The target was a transglycosylase SLT domain-containing protein from the Parcubacteria group.

Target sequence: MSFAASIALAVSLALSGQTAAAAPQITVVTMPAAQTVEEYVRDYFADTPIMIEVARCESHFKQFDKDGSVHRGVVNDQDVGVMQVNEHYHLAVADKLGLDLYSIQGNLAYAKYLYEKEGTQPWSSSSPCWKKSSVYKKELALSK

Starting minibinder, 71 residues: MNLDITSDSSVEEVIATIKSKYPDAIILEQEDEETGDTHLYVEIPEEGARFEFRKHKDLGNRLDAKIKKSR

Structure prediction before any mutation:
């Protein structure tokens, strides 16, 4: 049961508090208990950095409105969540995939599914924003 | 599902309470730009539930478990 506990960083923490924590508990120092929406998105798309820029451009990393309801687009209120996925076009497919467009996890997972199929094309309306990024320029150079 | 959280609880206390009961919970902080209050949004994937806590000045215990608003 303790094999996942062999992370060296936890050993240093145990030395700091050794009088109280004698048990072999390993805590990953980098595991955040809570995150901003931006931090969560950056972790989720760590290997797909253009999607971090898309999130910034689409919603400024906003998943929820003030009343606790999912964030909706000003121009098109069918665009929901941090990635501004249009519920009219996508709800049925998201439901079949078991993805909740109104949750942060489901919104990002569905956006990843779209990206794998179509690249950034579903977010082309915000392309003047994310095409300025160094991330986009780097990806464009790689794709020719 | 009830969490023992008061309006005086710190952000750290709220997080610890939720994580002790639901280790896989996704806890998000989002700042209210008008008030500066911290809103905590919690998603519990194993129950398909979501709820919100507000930290500052008011009643902090508020559950908002929704998948989609009707209309």
């Amino acid at each position: 049961m303790s094999f996942a506990a062999s992370i060296a960083l936890a050993v240093s923490l145990a030395l700091s508090g050794q009088t109280a924590a004698a048990a072999p508990q390993i805590t990953v120092v980098t595991m955040p208990a809570a995150q901003t929406v931006e931090e969560y998105v950056r972790d989720y798309f760590a290997d797909t950095p253009i999607m971090i820029e898309v999130a910034r451009c689409e919603s400024h990393f906003k998943q929820f409105d003030k009343d606790g309801s999912v964030h909706r687009g000003v121009v098109n209120d069918q665009d929901v969540g941090v990635m501004q996925v249009n519920e009219h076009y996508h709800l049925a497919v998201a439901d079949k995939l078991g993805l909740d467009l109104y949750s942060i996890q489901g919104n990002l997972a569905y956006a990843k599914y779209l990206y794998e199929k179509e690249g950034t094309q579903p977010w082309s309306s915000s392309s003047p924003c994310w095409k300025k990024s160094s991330v986009y320029k780097k990806e464009l150079a790689l794709s020719k | 599902m009830n969490l023992d959280i008061t309006s005086d609880s710190s952000v750290e206390e709220v997080i610890a309470t939720i994580k002790s009961k639901y280790p896989d919970a996704i806890i998000l902080e989002q700042e209210d730009e008008e008030t500066g209050d911290t809103h905590l949004y919690v998603e519990i994937p194993e129950e398909g539930a979501r709820f919100e806590f507000r930290k500052h000045k008011d009643l902090g215990n508020r559950l908002d478990a929704k998948i989609k608003k009707s209309r």

All structures and binding changes described here were predicted by computation, not measured.

The first mutant changed binder Lys68 to Glu, on the fourth strand, and was predicted to be neutral. Neither side chain held a steady contact with the target, which may be why reversing the charge mattered so little. The binder shifted and its Ile26 met target Ile104, but the starting design was kept.

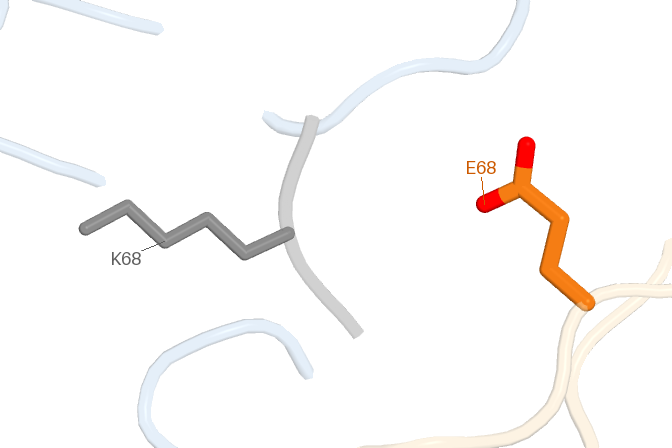
Binder Lys68 (gray) to Glu (orange), with the old binder laid onto the new pose and no target residue (blue in other close-ups) near enough to draw. In every panel, a dashed line is a polar contact in that particular model; a bond that most other predictions lack is treated as absent in the text.

Mutating binder Lys68 to His was also computed to be neutral. The ring lay against target Gly68, while binder Leu28 and Gln30 lost their packing with target Phe64. The gain and the losses may have offset each other.

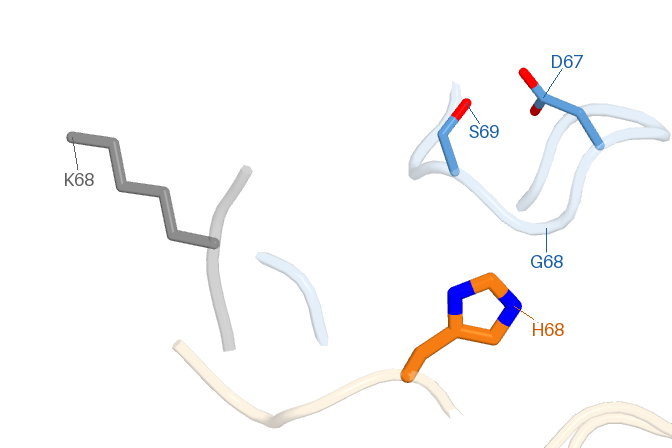
Binder Lys68 to His, beside target Asp67, Gly68 and Ser69.

Binder Lys68 to Val was predicted to make no real difference. Valine only grazed target Gly68. In a shifted pose, binder Lys66 hydrogen-bonded to the backbone of target Asp67, and binder Arg71 formed a salt bridge with target Asp95 and rested on target Tyr102. Against that, binder Gln30 lost its hydrogen bond to the backbone of target Gln63 and its packing with target Phe64.

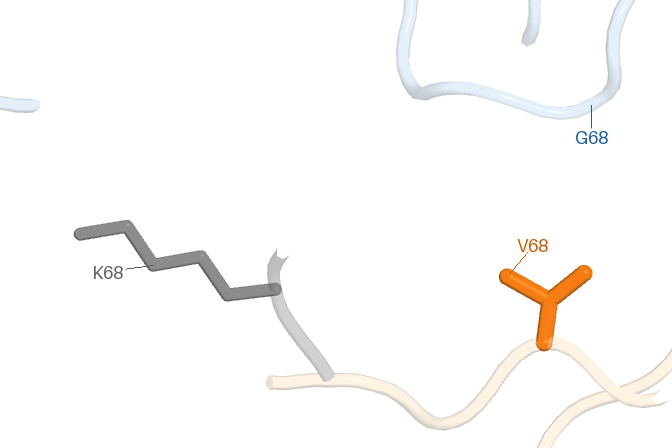
Binder Lys68 to Val, beside target Gly68.

On the binder's first strand, Glu29 to Ile was computed to be strongly favorable. Glutamate had rested against target Ala34, whereas isoleucine lay against target Gln35 and Thr36 and kept the backbone-to-backbone hydrogen bond with Gln35. A beta-branched, nonpolar residue suits a strand and is easier to bury than a carboxylate, which plausibly helped. The pose also moved: binder Leu28 exchanged target Phe64 for Val37, binder Asp32 gained a salt bridge with target Lys66, and binder Gln30 lost its hydrogen bonds to the target backbone. This mutant became the best design so far.

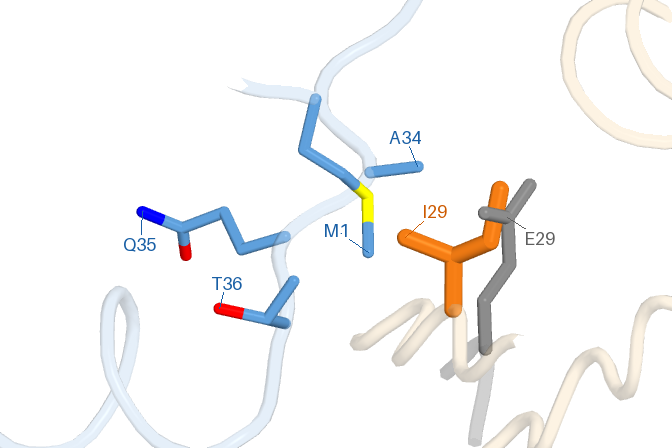
Binder Glu29 to Ile, with target Ala34, Gln35 and Thr36.

Binder His39 to Trp, on the second strand, was predicted to be deleterious relative to the Ile29 design. Both rings made only glancing contact with target Lys66, so the contacts did not explain the loss. His39 was retained.

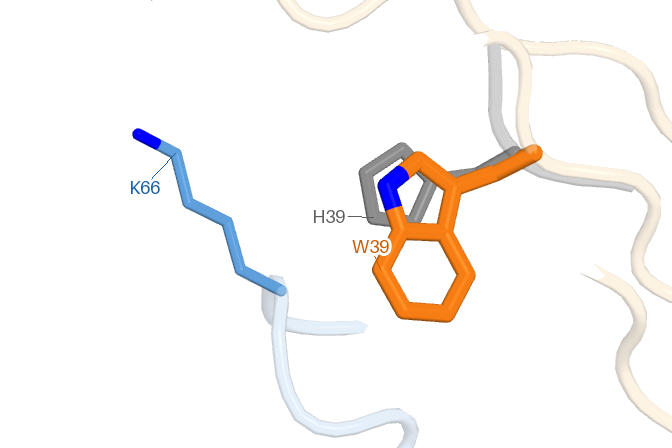
Binder His39 to Trp, near target Lys66.

Changing binder Glu52 to His, on the third strand, was predicted to be beneficial. Glutamate had only skimmed the target loop from Lys66 to Gly68, while histidine settled against Asp67 and Gly68. Removing a negative charge beside target Asp67 may have eased that approach. As the pose adjusted, binder Leu28 and Arg50 reached target Phe64, and binder His39 met target Lys66. His52 joined Ile29 in the best design so far.

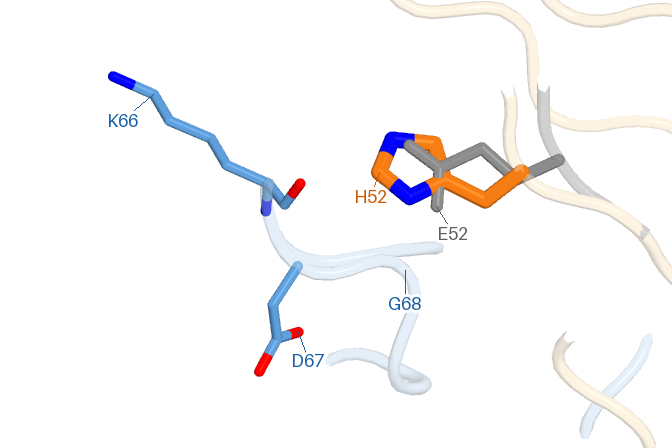
Binder Glu52 to His, with target Lys66, Asp67 and Gly68.

In the binder's first helix, Ile15 to Val was computed to be neutral. Isoleucine had covered target Ala33 and Ala34, and in the shifted pose the shorter valine reached only Ala33. The contact between this position and Ala34 therefore seemed dispensable, though removing it offered no advantage.

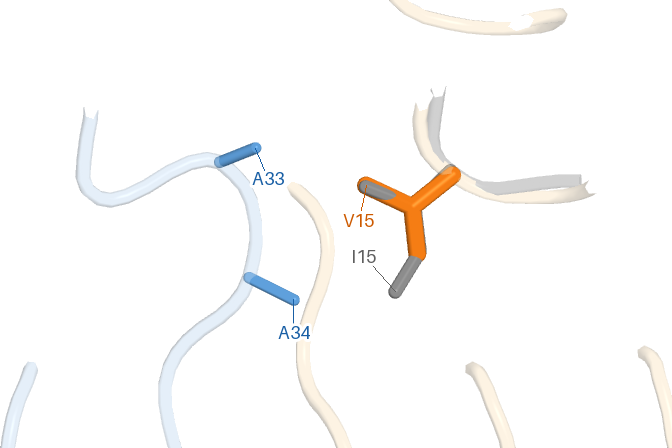
Binder Ile15 to Val, beside target Ala33 and Ala34.

Binder Leu28 to His, on the first strand, was computed to be strongly unfavorable. Leucine had sat among target Val37, Tyr40, Phe64 and Ile104, a largely hydrophobic group. Histidine kept only Tyr40 and Ile104, and as the binder moved, its Ile15 lost target Ala33. A flat, polar ring was probably a poor match for a site that an aliphatic side chain had filled without burying any polar atoms. Leu28 stayed.

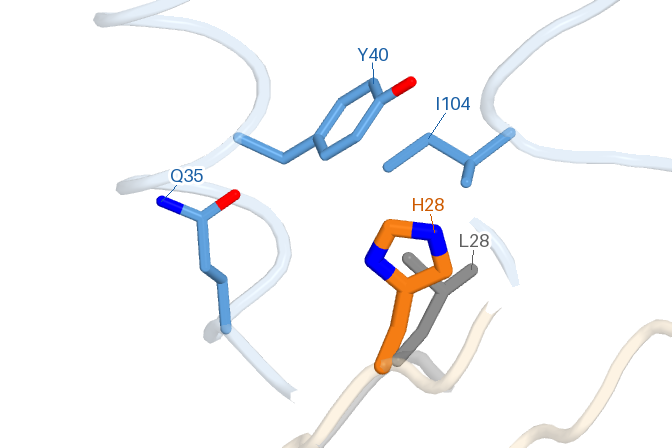
Binder Leu28 to His, with target Gln35, Tyr40 and Ile104.

The neighboring binder mutation, Ile27 to Val, was predicted to be neutral. Both residues touched target Ala34 and made a main-chain hydrogen bond with target Gln35, so the extra methyl group of isoleucine appeared to add little. The pose shifted and binder Glu34 gained a salt bridge with target Lys66, without a net benefit.

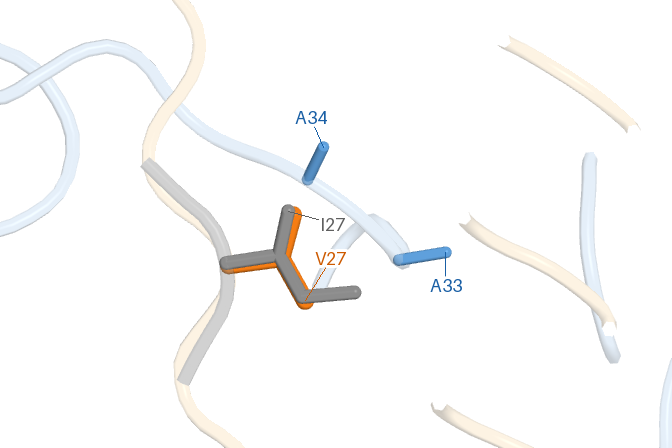
Binder Ile27 to Val, beside target Ala33 and Ala34.

Binder Ser70 to Phe, in the loop at the C-terminus, left predicted binding about the same. Serine had scarcely reached target Asp100, and phenylalanine leaned against it in a shifted pose. A nonpolar ring offers little to a carboxylate, which may explain why closer contact did not help.

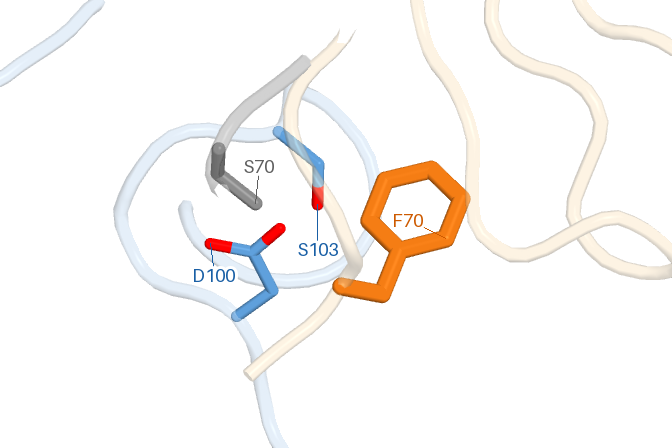
Binder Ser70 to Phe, near target Asp100 and Ser103.

On the third strand, binder Arg50 to Lys was computed to be neutral. Lysine preserved the salt bridge with target Asp100 and the contacts with target Tyr102 and Ser103, but no longer reached target Phe64. The pose moved, and binder Glu34 paired with target Lys66. The two positively charged residues seemed roughly interchangeable here.

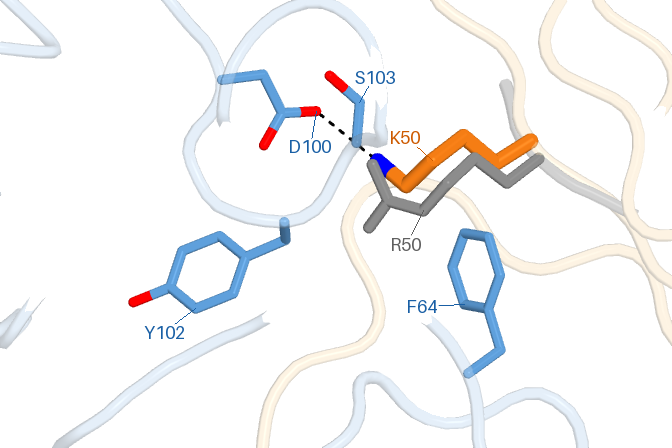
Binder Arg50 to Lys, with target Phe64, Asp100, Tyr102 and Ser103.

Binder Lys68 to Ile was computed to be favorable. In the design carrying Ile29 and His52, lysine had only brushed target Ser69, whereas isoleucine, with a change of pose, packed against target Phe64 and Gly68. Nonpolar contact with the Phe64 ring was a likely reason, since Glu, His and Val at this position had not reached it. Those mutations were made in the starting design, however, so the surroundings may also have mattered. Ile68 was carried forward.

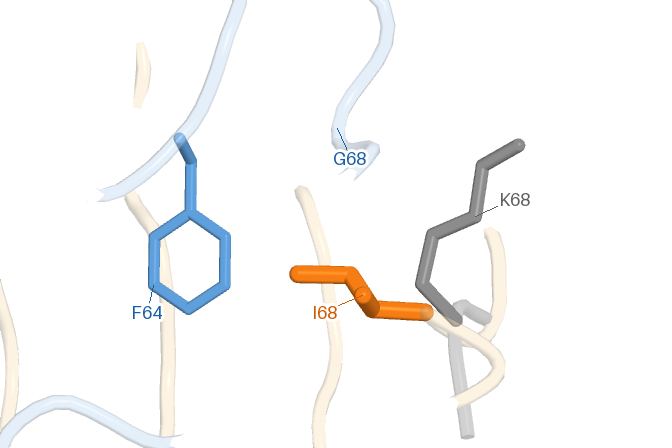
Binder Lys68 to Ile, beside target Phe64 and Gly68.

Binder Arg50 to Met was predicted to be beneficial. Arginine had contacted target Phe64 and Tyr102 and formed a salt bridge with target Asp100, while methionine lay against target Phe64 and Ser103. In the new pose, binder Lys69 took over the bridge to Asp100, binder Glu43 gained a hydrogen bond to the backbone of target Gln105, and binder Arg71 left target Tyr102. A flexible, uncharged side chain may have suited Phe64 better, with Asp100 still finding a partner. Met50 was added to the best design so far.

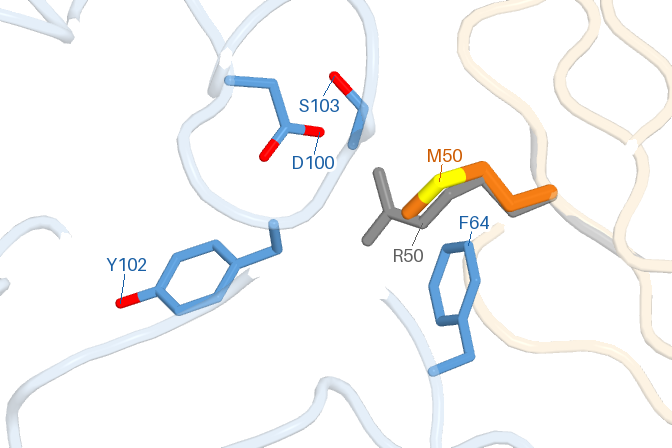
Binder Arg50 to Met, with target Phe64, Asp100, Tyr102 and Ser103.

Mutating binder Gln30 to Phe, on the first strand, was predicted to be neutral. By this stage glutamine made only marginal contact with target Phe64. The new ring rested on target Lys66 instead of joining the hydrophobic group around Phe64, perhaps explaining its lack of effect.

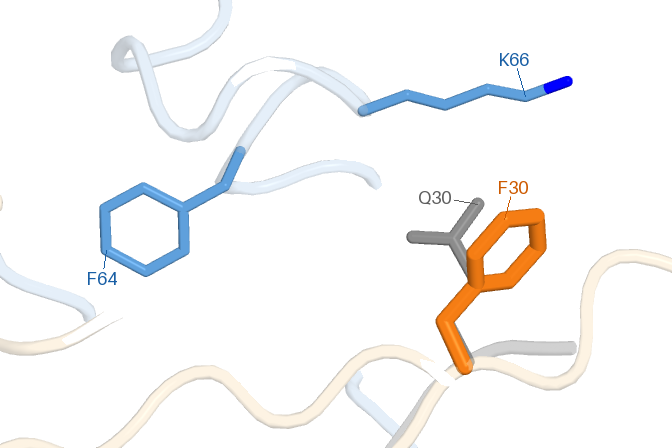
Binder Gln30 to Phe, near target Phe64 and Lys66.

Binder Ile27 to Val, now in the design that also carried Ile68 and Met50, was again computed to be neutral. The packing with target Ala34 and the backbone pairing with target Gln35 both survived. Either beta-branched residue appeared able to support this part of the strand.

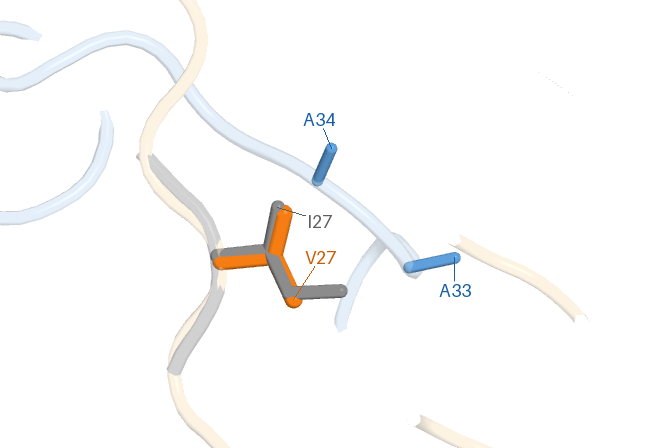
Binder Ile27 to Val, with target Ala33 and Ala34.

Binder Ile18 to Val, in the first helix, was predicted to have no appreciable effect. Although the pose shifted, neither residue had a lasting contact with the target, consistent with a position outside the interface.

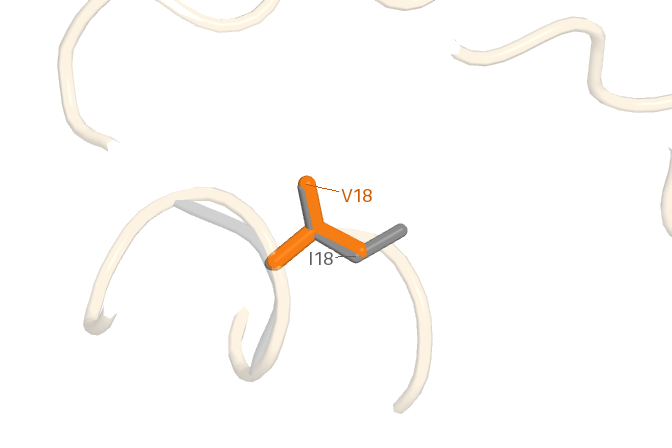
Binder Ile18 to Val, with no target residue close enough to draw.

Changing binder Ile29 to His was computed to be neutral. Histidine kept the contacts with target Ala34 and Gln35, including the backbone hydrogen bond, but lost target Thr36. The pose moved, and binder Leu28 lost target Phe64. Because histidine is neither beta-branched nor strongly hydrophobic, the earlier gain here may have owed more to removing glutamate than to the particular shape of isoleucine. Ile29 was retained.

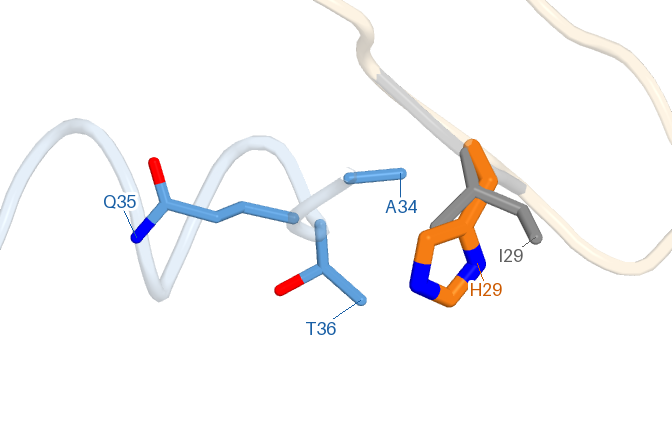
Binder Ile29 to His, with target Ala34, Gln35 and Thr36.

Binder Ile15 to Tyr was predicted to be neutral. Tyrosine extended the contact from target Ala33 and Ala34 to Met31 and Pro32, and hydrogen-bonded to the Ala33 backbone. Binder Val11 and Glu12 also met target Met31. In the shifted pose, however, binder Ile29 lost target Thr36, binder Ile68 lost target Gly68, and binder Glu43 lost its hydrogen bond to target Gln105. Gains along the helix were apparently balanced by losses across the sheet.

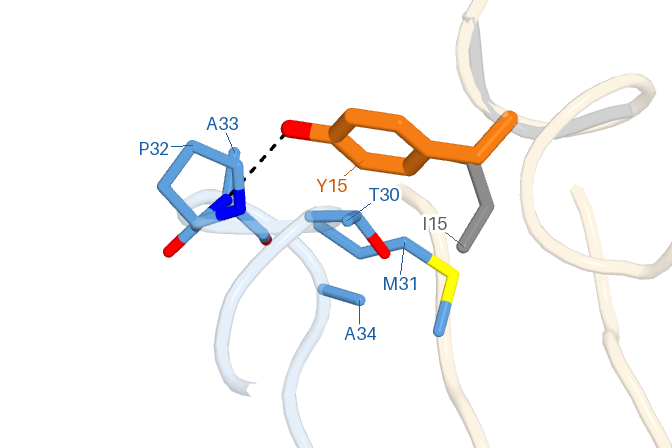
Binder Ile15 to Tyr, alongside target Thr30 through Ala34.

Binder His52 to Leu was computed to be neutral. Histidine had touched target Asp67 and Gly68 and hydrogen-bonded to the backbone of target Lys66, while leucine kept only the contact with Asp67. This suggested that the hydrogen bond was not essential, and that the shared advantage of histidine and leucine was their lack of negative charge.

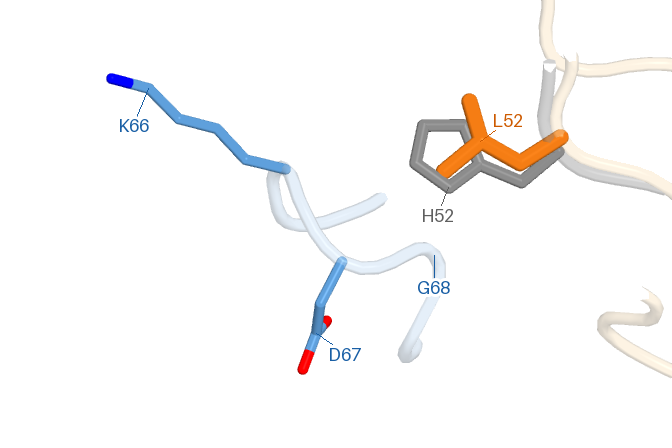
Binder His52 to Leu, with target Lys66, Asp67 and Gly68.

The best design overall combined Glu29 to Ile, Glu52 to His, Lys68 to Ile and Arg50 to Met. It was computed to be far more favorable than the starting design, and its interface was predicted with confidence.

Final sequence: MNLDITSDSSVEEVIATIKSKYPDAIILIQEDEETGDTHLYVEIPEEGAMFHFRKHKDLGNRLDAKIIKSR

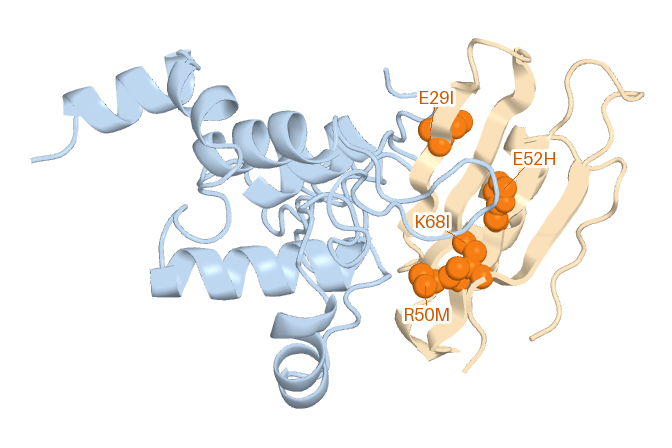
The whole final complex, with the target in pale blue, the binder in pale orange and the side chains that differ from the start as orange spheres.

Taken together, the predictions favored a binder whose first strand paired with the backbone of target Gln35 through positions 27 and 29, with Leu28 between them sitting among target Val37, Tyr40, Phe64 and Ile104. Binder position 27 accepted Ile or Val, and position 29 accepted Ile or His. The predictions also favored nonpolar side chains reaching target Phe64, namely Met at binder position 50 and Ile at 68, and either His or Leu at 52 beside target Asp67. Binder position 15, next to target Ala33, tolerated Ile, Val or Tyr.

Around these positions in the final model, binder Ile26 lay against target Tyr40 and Gln105, binder Tyr41 against target Phe64, and binder Glu43 hydrogen-bonded to the backbone of target Ile104 and Gln105. Salt bridges joined binder Asp32 and Glu34 to target Lys66, and binder Lys69 to target Asp100. None of these binder residues was mutated, so their individual contributions remained untested.

The binder residues to avoid, according to the predictions, were His at 28, Glu at 29 or 52, and Trp at 39. Large aromatic residues at 15, 30 or 70 made new contacts without a predicted benefit. What the predictions favored was nonpolar packing around target Phe64 and Ile104, with acidic side chains kept out of binder positions 29 and 52.